# Designing a minibinder against a Vibrio TusA family sulfurtransferase

The target is a sulfurtransferase TusA family protein from Vibrio.

Target sequence: MELNLQAYRCPSAMTQARLAITMAHSSNESLWLHSIEPMLEHHIKAYLASEYPNATLTVFMAKEITEAMQDEWLSDDSLFDEDDLDGATVQCLYCISCR

Starting binder sequence: GANFSSEEIKRLMIEFLEEAIEELKEMREKGELPEDPKERREYELAAEAFPIALELVKKVEGSPNGLMDKFKEKMSPEQMEGARRMQKVLLARQ

Here is the predicted structure of the unmutated complex.
Amino acid sequence: MELNLQAYRCPSAMTQARLAITMAHSSNESLWLHSIEPMLEHHIKAYLASEYPNATLTVFMAKEITEAMQDEWLSDDSLFDEDDLDGATVQCLYCISCR
Amino acid sequence: GANFSSEEIKRLMIEFLEEAIEELKEMREKGELPEDPKERREYELAAEAFPIALELVKKVEGSPNGLMDKFKEKMSPEQMEGARRMQKVLLARQ
Repeated sequence: MELNLQAYRCPSAMTQARLAITMAHSSNESLWLHSIEPMLEHHIKAYLASEYPNATLTVFMAKEITEAMQDEWLSDDSLFDEDDLDGATVQCLYCISCR
Repeated sequence: GANFSSEEIKRLMIEFLEEAIEELKEMREKGELPEDPKERREYELAAEAFPIALELVKKVEGSPNGLMDKFKEKMSPEQMEGARRMQKVLLARQ
């Protein structure tokens, strides 16, 4: 299961992450999440510790967001508002495994 | 049906892994390898793991859903942990 939360900031980013984690767990699948939200890793760890203590969170990728990346993302008016990038300096790709 | 999220995530994986491999190569060429023995071991584990991961990602058709299982099949836990720790070092260098 794969979900791109790139255009989502908290609290909606975590709302979407919780729904996806629940679906992946019920389907016995891994979940791949892409996000720029700095707090998302912390929120996911807390959620898994509470609701799915056997699940693991792996950070596959953590990569600096460059000005060139920002310019490319903002060039598509349907994907990002300029405010969506405020405070975002690192993009991450997570894998959540329920094993 | 085509999944834009799956193709985009796969592209991000490939770009990251290629950049990580190149950064490790540059560290070696510039004599910037870690001096601490533990960190040097993590570098060497990452230098083994990133190329293996890249080849596995390139072979994925469609969804990367089973990709973590393939990593576990082809890499030791030590290689996977070394790569994870080296990723933090690479991020700090940016």

All structures and binding effects described here are computed, and none has been measured.

## Contacts from helix 1, the loop and helix 4

The first mutant combines E8R and L12R in binder helix 1, where E8 hydrogen-bonds to target N4 and L12 rests against target H34. The predicted effect is strongly negative. The binder can no longer be placed reliably on the target, so the arginines' contacts are unknown. Long, positively charged side chains may suit this patch poorly, though either edit could be responsible.

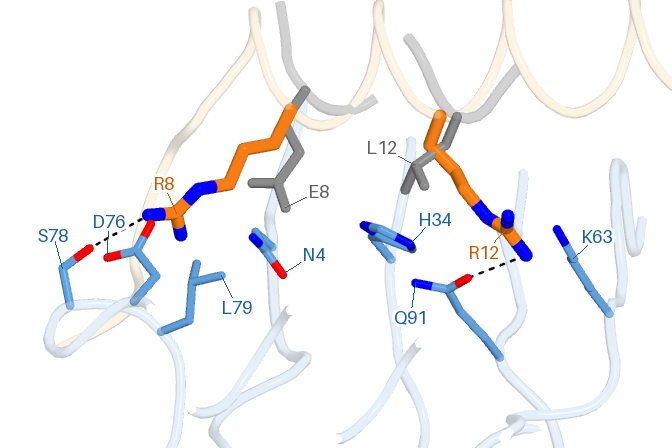
E8R and L12R are shown with old side chains in gray, new ones in orange, and target residues, including N4 and H34, in blue. The close-ups each come from a single predicted structure, whose polar contacts are dashed; the description keeps to bonds found in a majority of the models.

S63D changes a binder loop serine that hydrogen-bonds to target E2. This mutant is predicted to bind far more weakly than its parent sequence, the starting design. No dependable bound structure emerges. A likely reason is that aspartate cannot donate the hydrogen bond and puts a negative charge beside the target's glutamate.

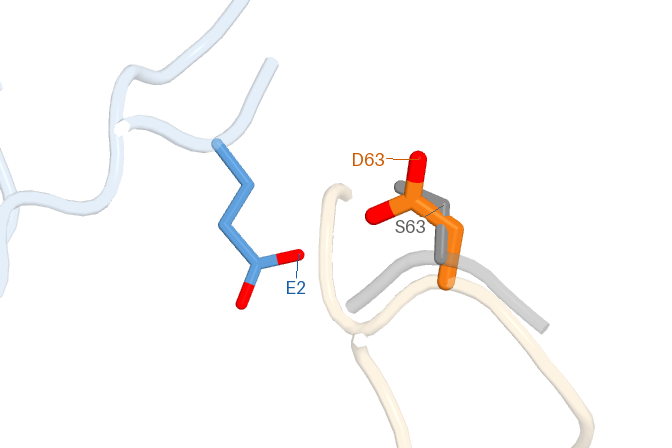
Binder edit S63D is shown beside target E2.

Q87M and L91A both lie in binder helix 4. Q87 hydrogen-bonds to the target backbone from V59 to A62 and leans on target M61, while L91 sits against target A62, K63 and V90. Predicted binding is greatly reduced, and the binder's position becomes uncertain. Methionine lacks glutamine's hydrogen-bonding amide and alanine lacks leucine's reach, so either loss could loosen this helix.

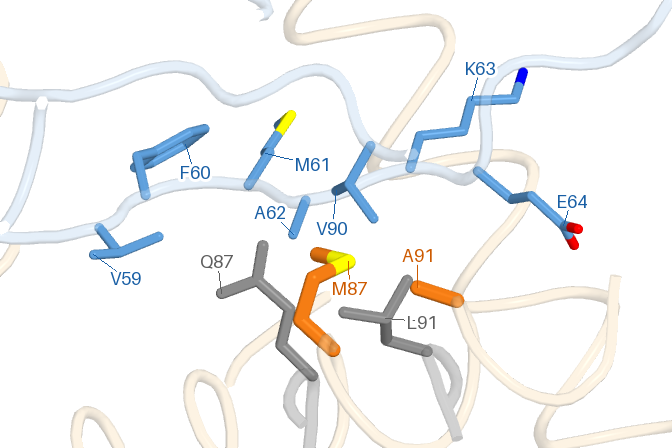
Q87M and L91A appear with target V59 through E64 and V90.

## The binder's N-terminus and helix 1

A2P and F4M alter the start of helix 1, where neither original residue keeps a consistent contact with the target. The predicted effect is positive, and both edits enter the parent sequence. Binder M4 settles against target N4 and H34, and P2 grazes target N4, although binder E8 loses its hydrogen bond there. The flexible methionine may add enough packing to outweigh that loss, but its contribution cannot be separated from the proline's.

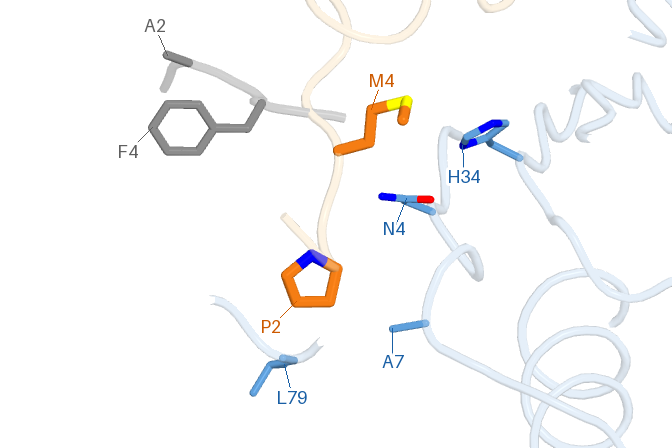
A2P and F4M are shown near target N4, A7, H34 and L79, with the old binder laid onto the new pose.

The next mutant pairs L12A with L17K, replacing binder leucines that touch target H34 and F60, respectively. Against the updated parent sequence, predicted binding is sharply reduced. The complex has no well-defined arrangement. Alanine may leave a gap at target H34, and lysine may bring a charge onto a nonpolar surface.

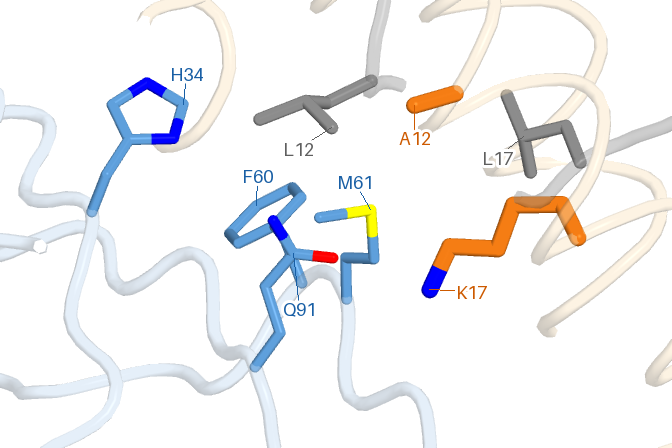
L12A and L17K are drawn with target H34, F60, M61 and Q91.

L12K and L17F replace the same leucines, again facing target H34 and F60. The mutant is predicted to bind much more weakly, with no trustworthy placement from which to read contacts. Position 17 stays hydrophobic this time, so the cost may come from the charge at position 12, the bulk of the new ring, or both.

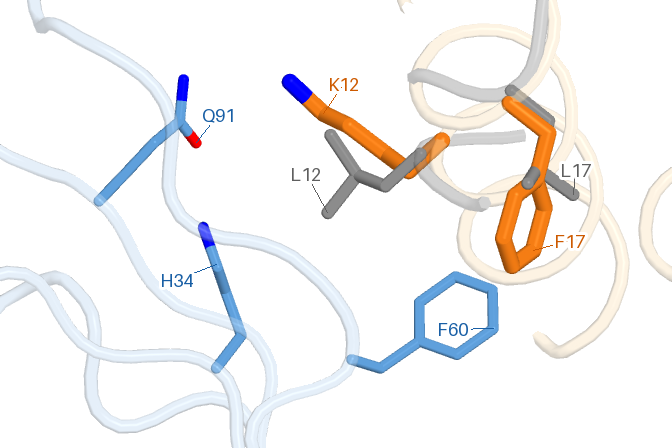
L12K and L17F are shown with target H34, F60 and Q91, with the mutant laid onto the earlier design's pose.

## The surface around target F60

In binder helix 3, M68Y replaces a methionine lying against target T58 and C95, and F71I replaces a ring that meets target F60. The predicted effect is negative. Y68 keeps both contacts and adds a hydrogen bond to target T58, and binder L67 reaches target W32, but I71 only brushes target F60. Lost aromatic packing plausibly outweighs the gains, although neither edit is tested alone.

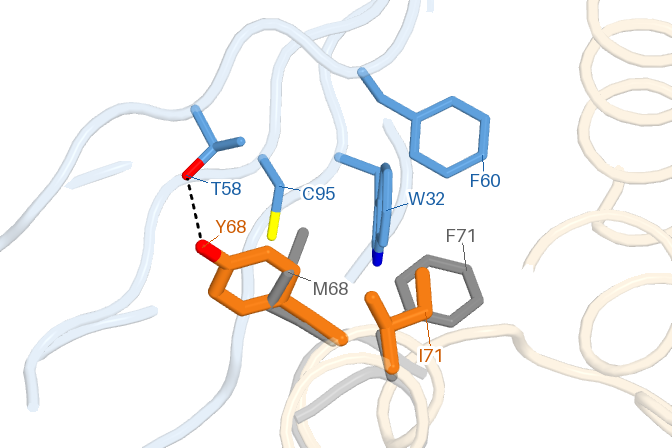
M68Y and F71I appear alongside target W32, T58, F60 and C95.

F16Y adds a hydroxyl to a helix 1 ring that contacts target M61. Predicted binding is improved, and the edit is carried forward. Y16 spans target F60, M61 and K63. Binder P64 and L67 gain contact with target W32, and binder N65 with target E29, while binder Q87 gives up its packing against target M61 and its bond to the A62 backbone. Tyrosine probably suits this boundary between nonpolar and charged residues because it combines a ring with a polar tip.

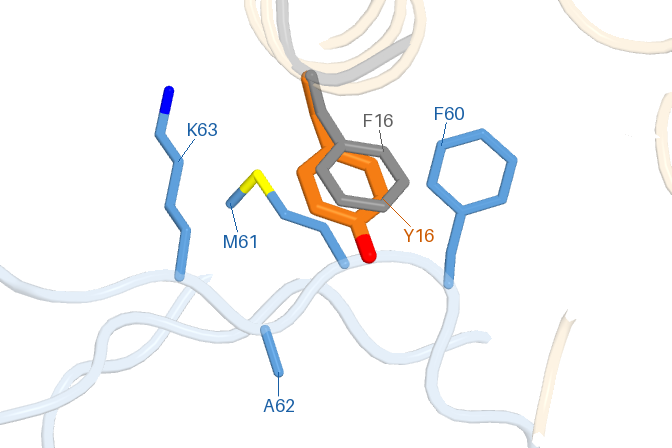
F16Y is shown with target F60, M61, A62 and K63.

## The binder loop and surrounding helices

L12Q changes the binder leucine at target H34, and P64A changes a loop proline that touches target E2 and W32 and bonds to W32 through its backbone. The predicted effect is large and negative. Q12 hydrogen-bonds to target H34, and A64 keeps the W32 interactions but not the E2 contact. Binder P2, Y16 and N65 lose interactions with target Y8, F60 and S30, respectively. A hydrogen bond may be a poor substitute for leucine's packing, though a more flexible loop could also contribute.

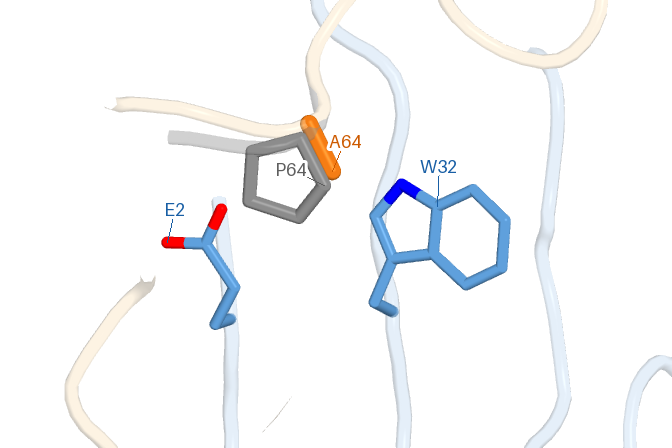
P64A is drawn next to target E2 and W32.

E48Q removes a charge from a helix 2 position with no lasting target contact. Predicted binding is essentially unchanged, and the edit is not kept. Q48 does not engage the target either, which probably explains the neutral result.

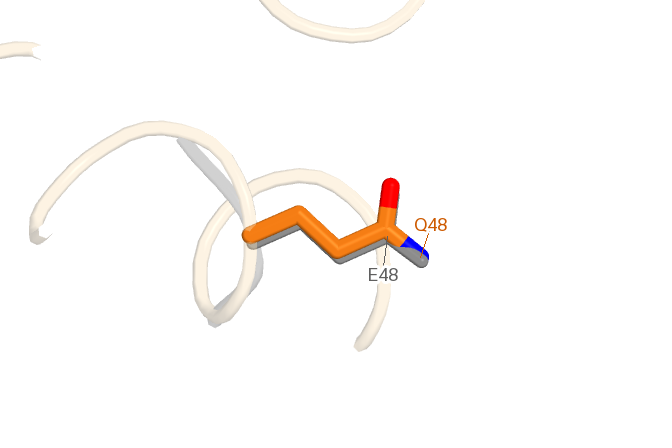
E48Q is shown with no target residue close enough to draw.

N65H and L91M alter the loop and helix 4 together. Binder N65 touches target E29 and hydrogen-bonds to S30 through both backbone and side chain, while binder L91 covers target A62, K63 and V90. This mutant is predicted to bind far more weakly. H65 retains only its backbone bond to target S30, whereas M91 keeps the leucine's partners. Binder Y16 also loses target K63, and binder P64 and L67 lose target W32. The pattern suggests a disturbed loop, without ruling out a cost from the methionine.

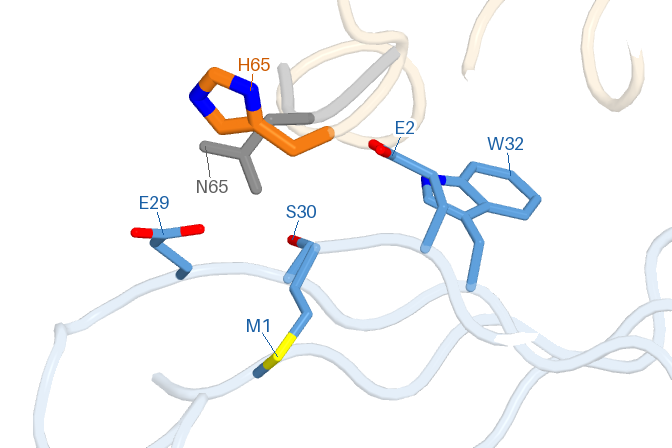
N65H appears with target M1, E2, E29, S30 and W32.

Y16K replaces the binder ring spanning target F60, M61 and K63, and F71T replaces the helix 3 ring on target F60. Predicted binding is severely reduced, and no reliable complex results. Removing both rings probably strips packing from target F60, and the new lysine may also repel target K63.

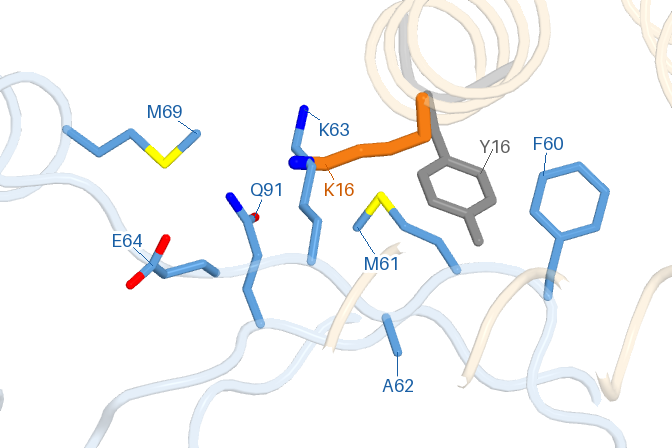
Y16K is shown near target F60 through E64, with the mutant laid onto the earlier design's pose.

I9M and M68W exchange one hydrophobic side chain for another in helices 1 and 3. Binder I9 contacts target E2 and L93, and M68 contacts target W32, T58 and C95. The pair has a strongly negative predicted effect. M9 adds target W32 to its partners, while W68 loses it. Binder Y16 comes off target F60, and binder Q87 trades a bond to the target backbone at F60 for one at A62. The bulky tryptophan may shift the helices, but these contacts do not clearly explain so large a drop.

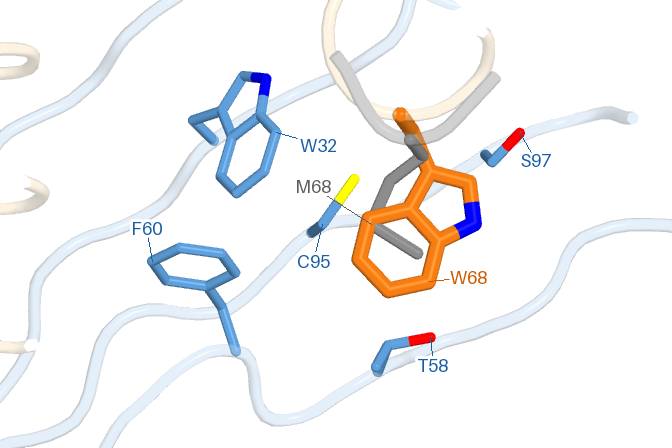
M68W is drawn among target W32, T58, F60, C95 and S97.

P64Y replaces only the loop proline beside target E2 and W32. The predicted effect is roughly neutral, so the parent sequence keeps proline. Y64 preserves both contacts and the backbone bond to target W32. Binder L12 gains target M61, while binder P2, S63 and N65 lose hydrogen bonds to target N4, E2 and S30, respectively. Proline itself therefore seems dispensable, perhaps because tyrosine covers the same surface.

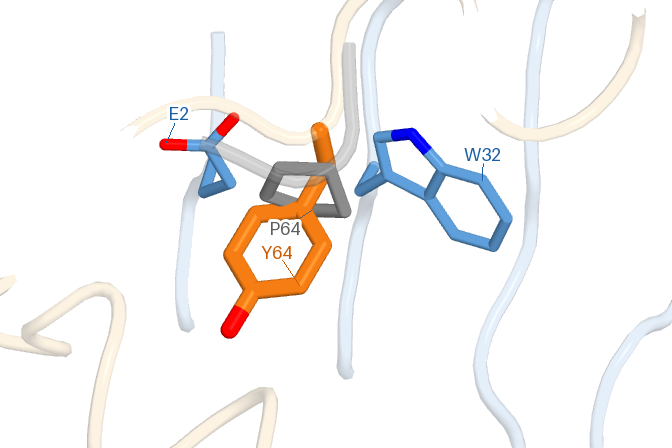
P64Y is shown beside target E2 and W32.

## Binder helices 3 and 4

F71P removes the binder ring at target F60, and L91G removes the side chain that meets target A62, K63 and V90. Predicted binding is much reduced, leaving the bound arrangement unresolved. Besides the lost packing, proline and glycine both tend to destabilize helices, so the binder's fold may suffer too.

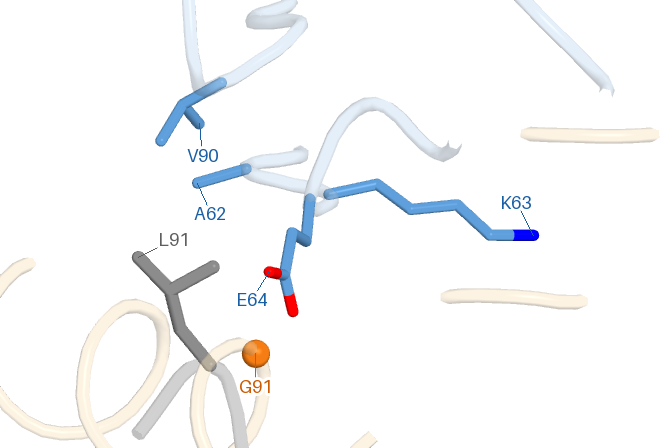
L91G appears with target A62, K63, E64 and V90.

M80F and R84Q change helix 4 residues that have no stable contact with the target. The mutant is predicted to bind more tightly, and both edits are kept. F80 lies against target T58, and Q84 lightly touches target T58 and V59, while binder P2 loses its interactions with target L3, N4 and Y8. The new ring may extend the packed surface, although replacing the arginine could matter as well.

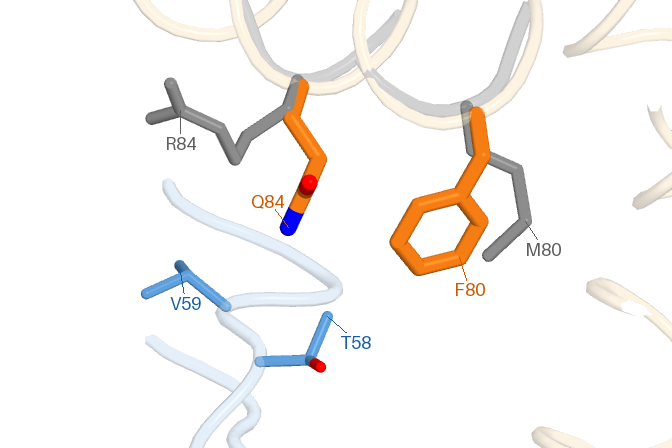
M80F and R84Q are shown with target T58 and V59.

## The interface as a whole

The best design carries A2P, F4M, F16Y, M80F and R84Q. It is predicted to bind far more tightly than the starting design, with a confidently modelled interface.

Final binder sequence: GPNMSSEEIKRLMIEYLEEAIEELKEMREKGELPEDPKERREYELAAEAFPIALELVKKVEGSPNGLMDKFKEKMSPEQFEGAQRMQKVLLARQ

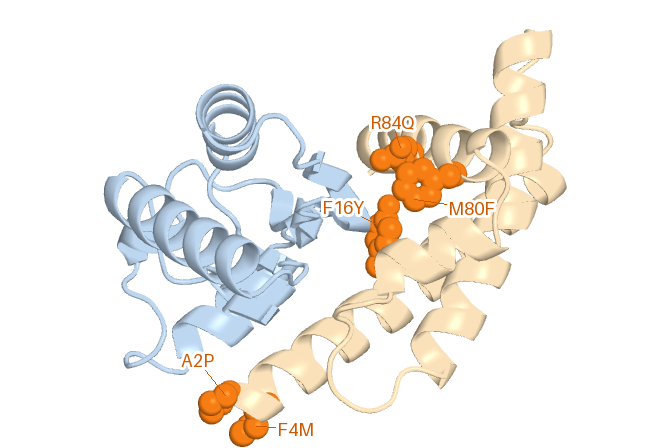
The final complex is shown with the target in pale blue, the binder in pale orange, and side chains that differ from the start as orange spheres.

The predictions favor a binder that covers the target's strand surface around W32, F60 and L93 with well-fitted hydrophobic side chains. Binder I9, M13, L17 and M68 supply that packing, flanked by L12 at target H34 and L91 at target A62, K63 and V90. Aromatic rings are favored at binder position 71, facing target F60, and at position 16, where tyrosine is the only improvement traced to a single edit. The favorable pairs, P2 with M4 and F80 with Q84, both occupy previously unengaged positions, and of these residues F80 holds a steady final contact, with target T58.

Around this core, the predictions favor complementary polar groups. Binder S6 and S63 hydrogen-bond to target E2, and binder E19 and D69 form salt bridges with target K63 and R99. The amides of binder N65, Q87 and Q94 bond to the target backbone at S30, F60 and E64.

The clearest thing to avoid is an acidic residue at binder position 63, beside target E2. On the less direct evidence of paired edits, the predictions also disfavor charged, polar or very small replacements for the packing leucines, loss of the rings at binder positions 16 and 71, large aromatics at position 68, and helix breakers at positions 71 and 91.